# Designing a minibinder for Flavonifractor threonine--tRNA ligase

Target sequence: MVFGSIERFIGVITEHFAGAFPTWLSPVQVKILTITERADEYAKKVAAALNAQGFRVELDLRNEKIGKKIREAQLEKDPYMLVLGDKEAESGQVAVRHRADGDLGVMSLDAFTAQLKELVDSRSIK

Starting binder: GSSEEVRRILREIFYDFEEYLEELFEKYLEARRKGSPDEKIIERMLVYVIYLMRKVRRALEELD

Modelled complex:
């Protein structure tokens, strides 16, 4: 059992050397992407809250189209993206994307944080 | 040209990191099995090696 689990895990790590490592091993676990500059201050607060919990996050506050920000985050193989626009900033919510599962919908920051913590603490292959 | 030499060196570094990452992962699993305090340290090293590999890959892509 342990031997087979170890071999499977090594296989996954080796197959993803193109940069698609599990979230717990990812240099950037969450990429925070703003749709407009009006969301920048909210994005910084979200980043600070996640950093305070020990997660590795990066902000993309560039004056760029959101589609390009998403594509670039996917090319870097960042497992989670938070897409933040006016609606998210006003409601205190986050629009979540996963690199493999796609759009996971809108949820509270607390709900996302709990989900992320369980994934990382369990050393999930996701 | 010098661009091709840089590309060759970067590929070599990338493959060296791959080999090192495999060794680190084996040590990580051993430390975890033993309950060693080294587990956390090695986990951080794994994350950092992956980060460096991504920088090398990006540098290679910029040369294309």
């Amino acid at each position: 059992m342990v031997f087979g689990s170890i071999e499977r895990f090594i296989g996954v790590i080796t197959e993803h050397f193109a940069g698609a490592f599990p979230t717990w091993l990812s240099p950037v676990q969450v990429k925070i992407l703003t749709i407009t500059e009006r969301a920048d201050e909210y994005a910084k607060k979200v980043a600070a809250a996640l950093n305070a919990q020990g997660f590795r996050v990066e902000l993309d506050l560039r004056n760029e189209k959101i589609g390009k920000k998403i594509r670039e985050a996917q090319l870097e193989k960042d497992p989670y993206m938070l897409v933040l626009g006016d609606k998210e900033a006003e409601s205190g919510q986050v629009a979540v994307r996963h690199r493999a599962d796609g759009d996971l919908g809108v949820m509270s920051l607390d709900a996302f944080t709990a989900q992320l913590k369980e994934l990382v603490d369990s050393r999930s292959i996701k | 040209g010098s661009s091709e030499e840089v590309r060759r060196i970067l590929r070599e570094i990338f493959y060296d990191f791959e080999e090192y990452l495999e060794e680190l992962f084996e040590k990580y699993l051993e430390a975890r099995r033993k309950g060693s305090p080294d587990e956390k340290i090695i986990e951080r090293m794994l994350v950092y090696v992956i980060y460096l590999m991504r920088k090398v890959r990006r540098a290679l892509e910029e040369l294309d």

Every structure and binding outcome here comes from computation, not experiment.

## Round 1: I50V, R54I

This pair is predicted to impair binding. The smaller V50 still meets target F21 but no longer reaches L25 or P27. Isoleucine at 54 offers packing, but gives up arginine's salt bridge to target D78 and hydrogen bond to the G19 backbone. Either loss could matter, and the starting design remains the reference.

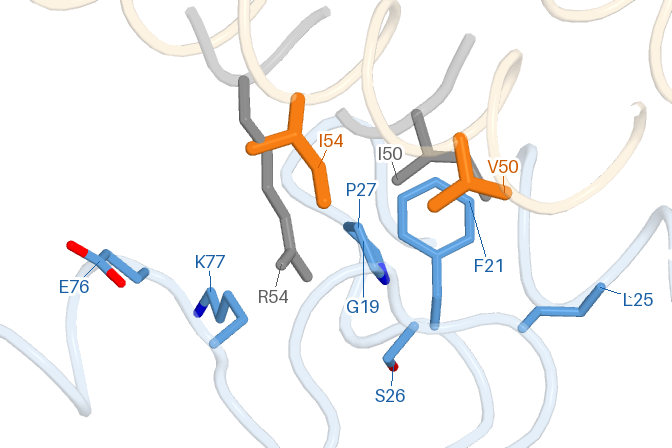
R54I and I50V near target G19, F21, L25 and P27, with old side chains gray, new ones orange and target residues blue. Throughout, dashed lines are the polar contacts of just the one model drawn; only those that persist from model to model count as bonds in the text.

## Round 2: R57Y

R57Y is predicted to leave binding about the same. The arginine only grazes the target here, so there seems little to lose. Tyrosine rests against target F17 and A18 without evident benefit, and is not kept.

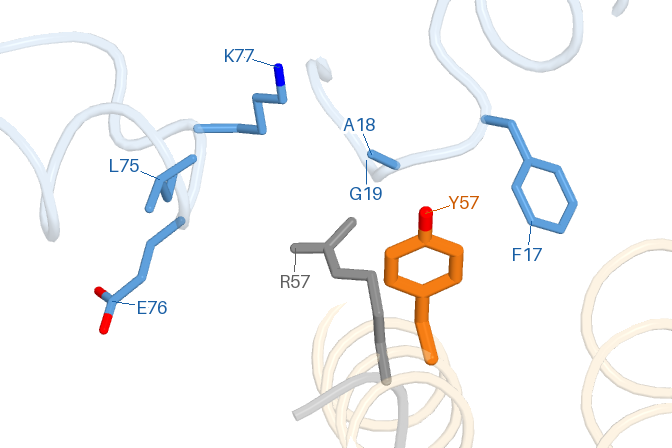
R57Y beside target F17, A18 and G19.

## Round 3: L21Y, E22R, I50L, Y51T

Together, these substitutions are predicted to impair binding severely, and no reliable pose emerges. In the reference, binder L21 and I50 share target F21, while I50 and Y51 cover target P27. Reshaping this hydrophobic cluster may spoil its fit, though no single substitution can be blamed.

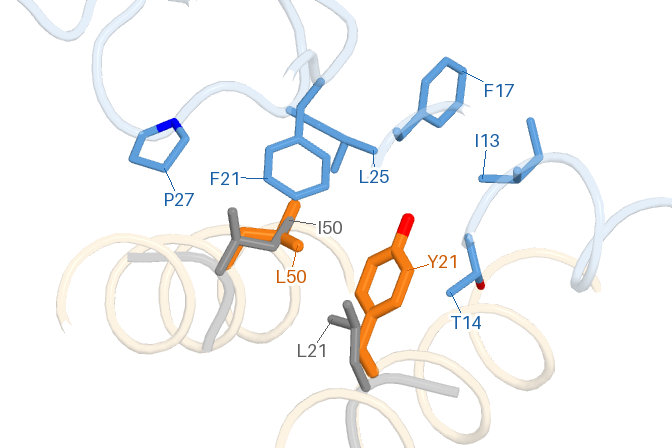
I50L and L21Y around target F21, L25 and P27.

## Round 4: L21S, F25L, L29I, I50V

A large impairment of binding is predicted, with the binder's placement uncertain. Serine at 21 and valine at 50 offer less to target F21, and leucine replaces the ring that lay against target F9, I10 and W24. The nonpolar core is plausibly left underfilled.

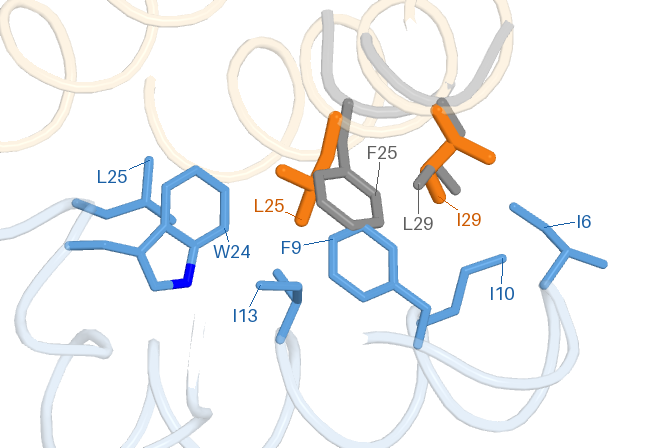
F25L and L29I facing target I6, F9, I10 and W24.

## Round 5: L21W, F25M, V47W, I50L

This set is predicted to impair binding sharply, and yields no dependable pose. Tryptophans replace compact side chains that fitted against target F21, L25 and R56, while position 25 loses its ring. Crowding is a reasonable guess, but the effects cannot be separated.

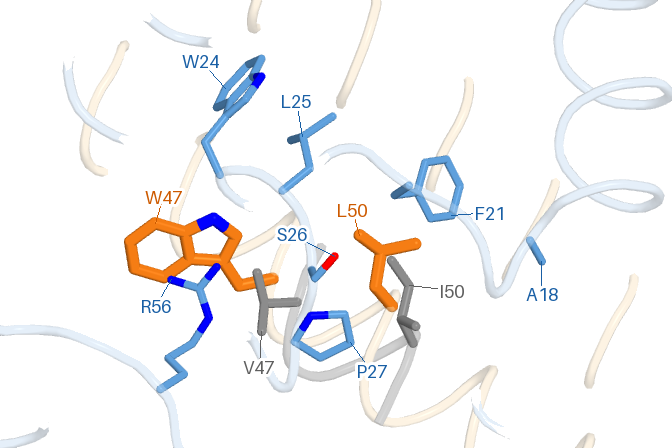
V47W and I50L near target F21, L25, P27 and R56.

## Round 6: E43D

On its own, E43D is predicted to impair binding greatly, leaving no convincing pose. The glutamate lies along target W24 and forms a salt bridge with R123. Aspartate keeps the charge but is a methylene shorter, which suggests that reach matters here.

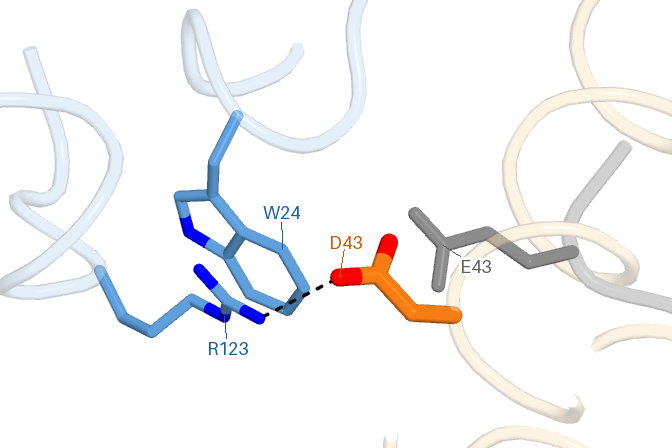
E43D beside target W24 and R123.

## Round 7: E18Q, E26R

These substitutions are predicted to improve binding, and the variant becomes the reference. Neither glutamate had a stable partner; Q18 now just brushes target T14, and R26 makes no lasting contact. Elsewhere, binder F14 meets target F17 and binder R54 pairs with target E76. Shedding negative charge may help, but the local contacts explain little.

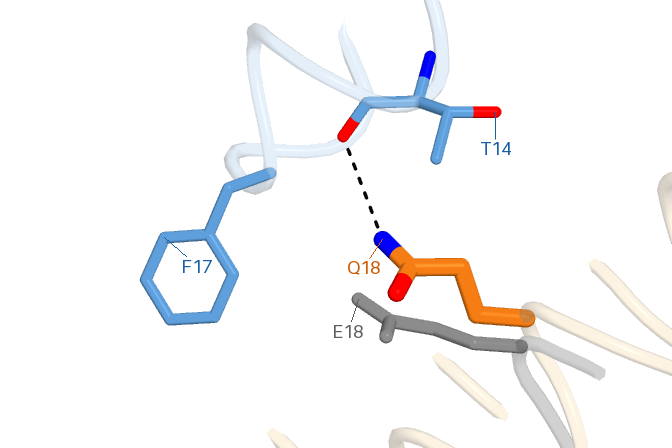
E18Q near target T14 and F17.

## Round 8: E61R

The prediction is that E61R improves binding, so it is carried forward. Where glutamate made no persistent contact, arginine lies against target L75 and hydrogen-bonds to its backbone. Its length and donor groups probably suit this site, as does a positive charge near target E76.

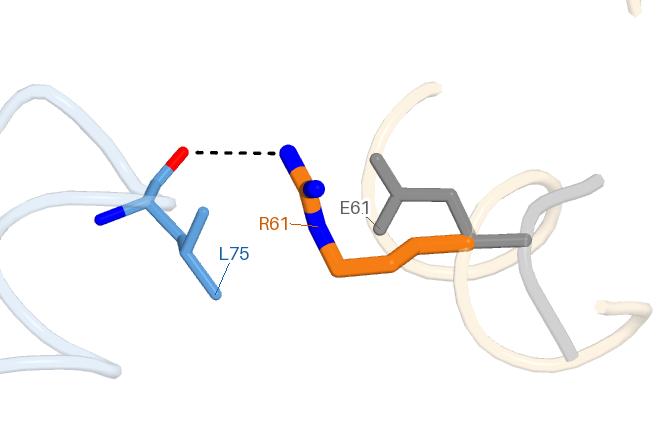
E61R next to target L75.

## Round 9: F14W, R32E, R57K, R58A

Binding is predicted to be heavily impaired. The pose shifts, and none of the new side chains holds a stable contact. Gone are binder F14's packing on target F17 and A18, R57's hydrogen bonds to the target backbone at F17 and E76, and R58's salt bridge to E76. Binder R61 also leaves target L75, suggesting that this whole edge has loosened.

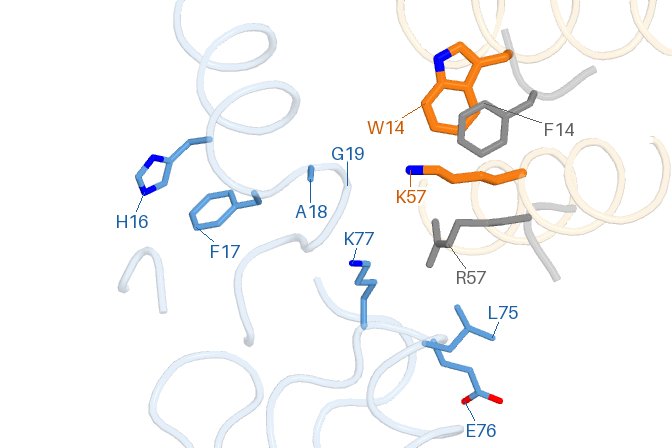
R57K and F14W near target F17, A18 and E76.

## Round 10: F14W, R26A, E43Q, Y51M

This combination is predicted to improve binding and becomes the reference. W14 sits on target T14 and G19, in place of F17 and A18. Q43 still lies along target W24, exchanging the R123 salt bridge for a hydrogen bond. A26 and M51 preserve contact with target I6 and P27, respectively, and binder Q18 gains a hydrogen bond to target T14. Credit cannot be divided, but W14 is evidently tolerated in this company.

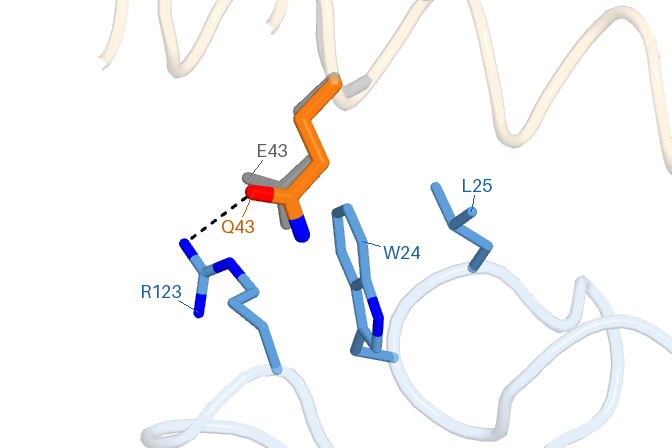
E43Q with target W24, L25 and R123.

## Round 11: Q43F

Phenylalanine here is predicted to impair binding. It retains the packing on target W24 but cannot hydrogen-bond to R123, and binder V47 loses touch with target L25. Taken with E43D, this suggests that position 43 needs both length and a polar tip. Q43 stays.

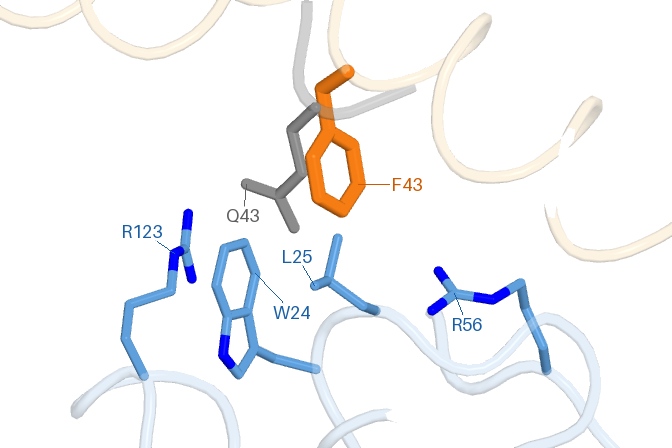
Q43F among target W24, L25, R56 and R123.

## Round 12: R58Y

R58Y is predicted to impair binding and is dropped. The salt bridge with target E76 gives way to a glancing contact, and neighbouring binder R57 loses its hydrogen bond to the target G19 backbone. A neutral ring seems a poor partner for this carboxylate.

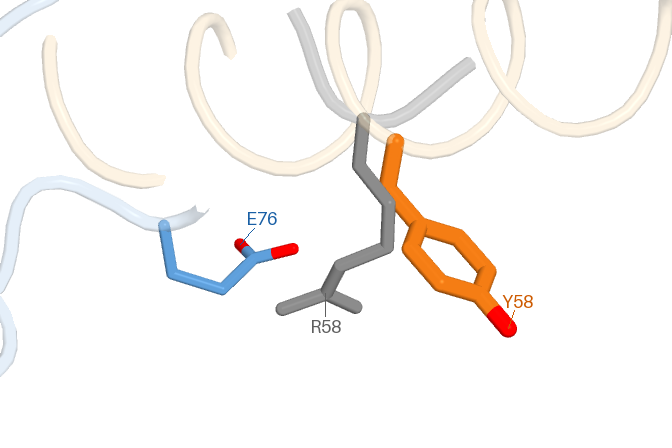
R58Y opposite target E76.

## Round 13: Q18G

Little change in binding is predicted for Q18G. Glycine gives up the hydrogen bond and packing with target T14, while binder W14 picks up target A18. The glutamine's contacts therefore look dispensable, or easily offset, though the reference keeps Q18.

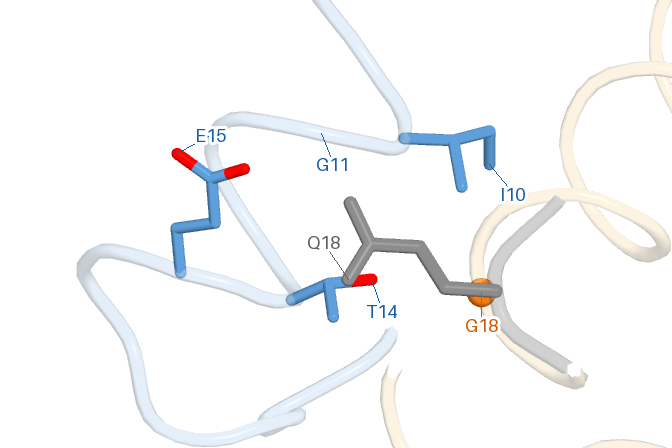
Q18G near target I10 and T14.

## Round 14: A26R, R57Y

The two are predicted to impair binding markedly. R26 adds a salt bridge to target E7, but Y57 merely rests on A18, forfeiting arginine's hydrogen bonds to the target backbone at A18, G19 and E76. Binder R54 also rearranges and loses target E58. Since an earlier reference accommodated R26, suspicion falls on Y57: unlike in round 2, it displaces a well-engaged arginine.

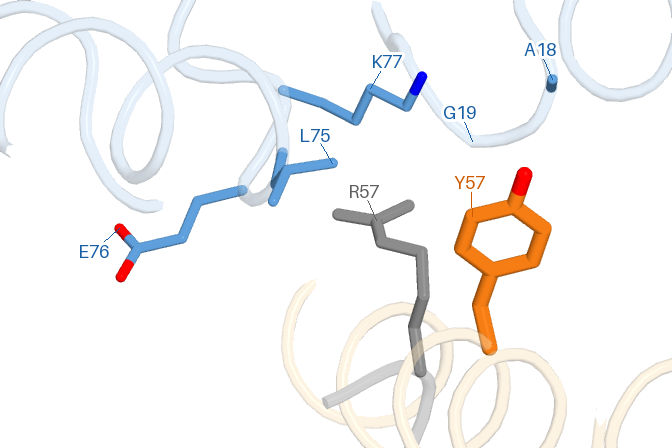
R57Y near target A18, G19, E76 and K77.

## Round 15: F25K, R54Q, R58P, R61E

A severe impairment of binding is predicted, with no trustworthy pose. Lysine puts a charge where F25 met target I6, F9, I10 and W24. The other substitutions remove arginines paired with target E76, introducing a like charge and a proline that may distort the helix. Any of these could be costly.

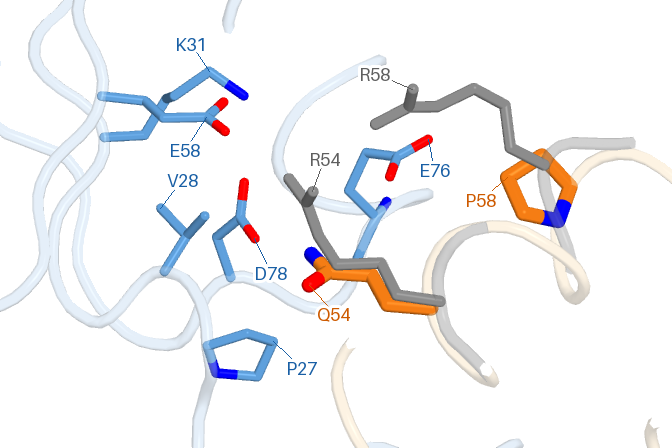
R54Q and R58P, overlaid on the reference pose, near target E58, E76 and D78.

## Round 16: Q18W, L21G, Y28F, R54M

These changes are predicted to impair binding drastically, and the pose is unresolved. Glycine removes the side chain that met target I10 and F21, and F28 lacks the hydroxyl that bonded to target R123. Methionine cannot replace R54's salt bridges to target E58, E76 and D78. The share due to each, or to the bulky W18, is unknown.

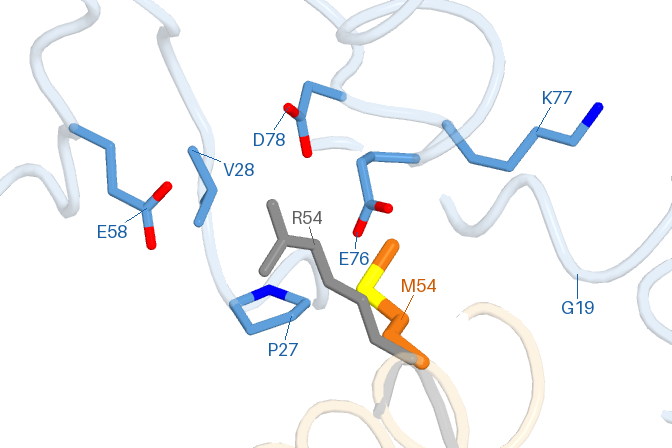
R54M, overlaid on the reference pose, near target E58, E76 and D78.

## Round 17: Q18K, R57Y

The pair is predicted to impair binding. K18 touches target T14 without glutamine's hydrogen bond, and Y57 again trades backbone hydrogen bonds for packing. Binder W14 and Y15 gain target F17, while binder L21, A26 and V47 each lose some packing. Position 18 tolerated glycine, so losing R57 is the likelier cause, though lysine is not tested alone.

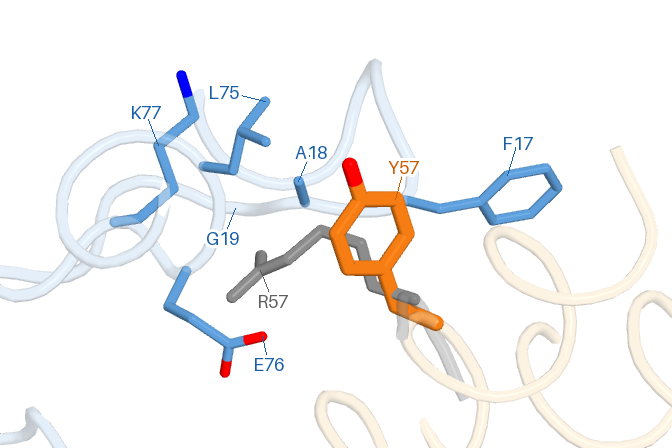
R57Y beside target F17, A18, G19 and E76.

## Round 18: A26S, V47Y

Binding is predicted to be strongly impaired, and the binder finds no credible placement. A26 touched target I6, while V47 nestled among target L25, P27 and R56. As with tryptophan in round 5, a large ring at 47 may not fit, although neither is tried in isolation.

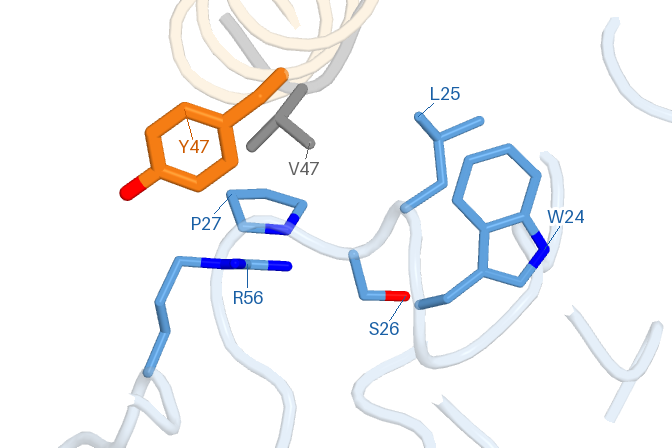
V47Y against target L25, P27 and R56.

## What the target wants

The best design is the reference from round 10, carrying F14W, E18Q, E26A, E43Q, Y51M and E61R. It is predicted to bind far better than the start, with a confidently modelled interface.

Final binder: GSSEEVRRILREIWYDFQEYLEELFAKYLEARRKGSPDEKIIQRMLVYVIMLMRKVRRALRELD

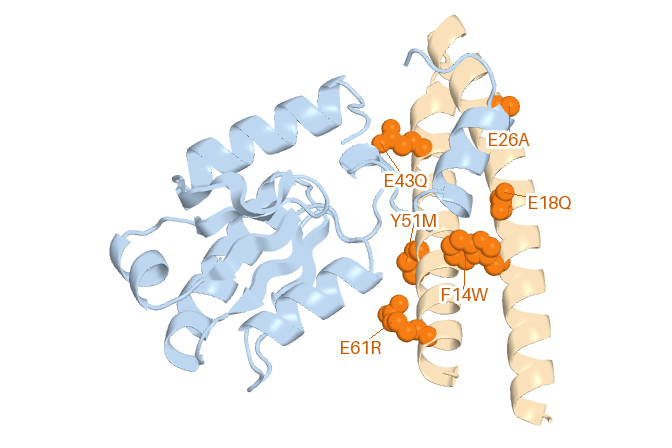
The final complex, with the target pale blue, the binder pale orange and side chains that differ from the start as orange spheres.

The predictions favor a closely fitted hydrophobic core. On the binder's first helix, L21 meets target I10 and F21, and aromatic F25 covers target I6, F9, I10 and W24. On the second, L46, V47, I50 and M51 spread over target F21, L25 and P27. Variants that shrink or enlarge several core residues fare badly, as do those with a ring at 47, although this evidence comes entirely from combined substitutions.

At one edge, target W24 and R123 favor a long, polar side chain at binder position 43, glutamine or glutamate, supported by binder Y28 and E39. Avoid aspartate or phenylalanine at 43.

At the other edge, the predictions favor arginines at binder positions 54, 57, 58 and 61. R54 pairs with target E58, E76 and D78, R58 and R61 with E76, and R57 bonds to exposed target backbone. Once these interactions are in place, avoid trading them for nonpolar packing. Binder positions 14, 18 and 26 appear more forgiving.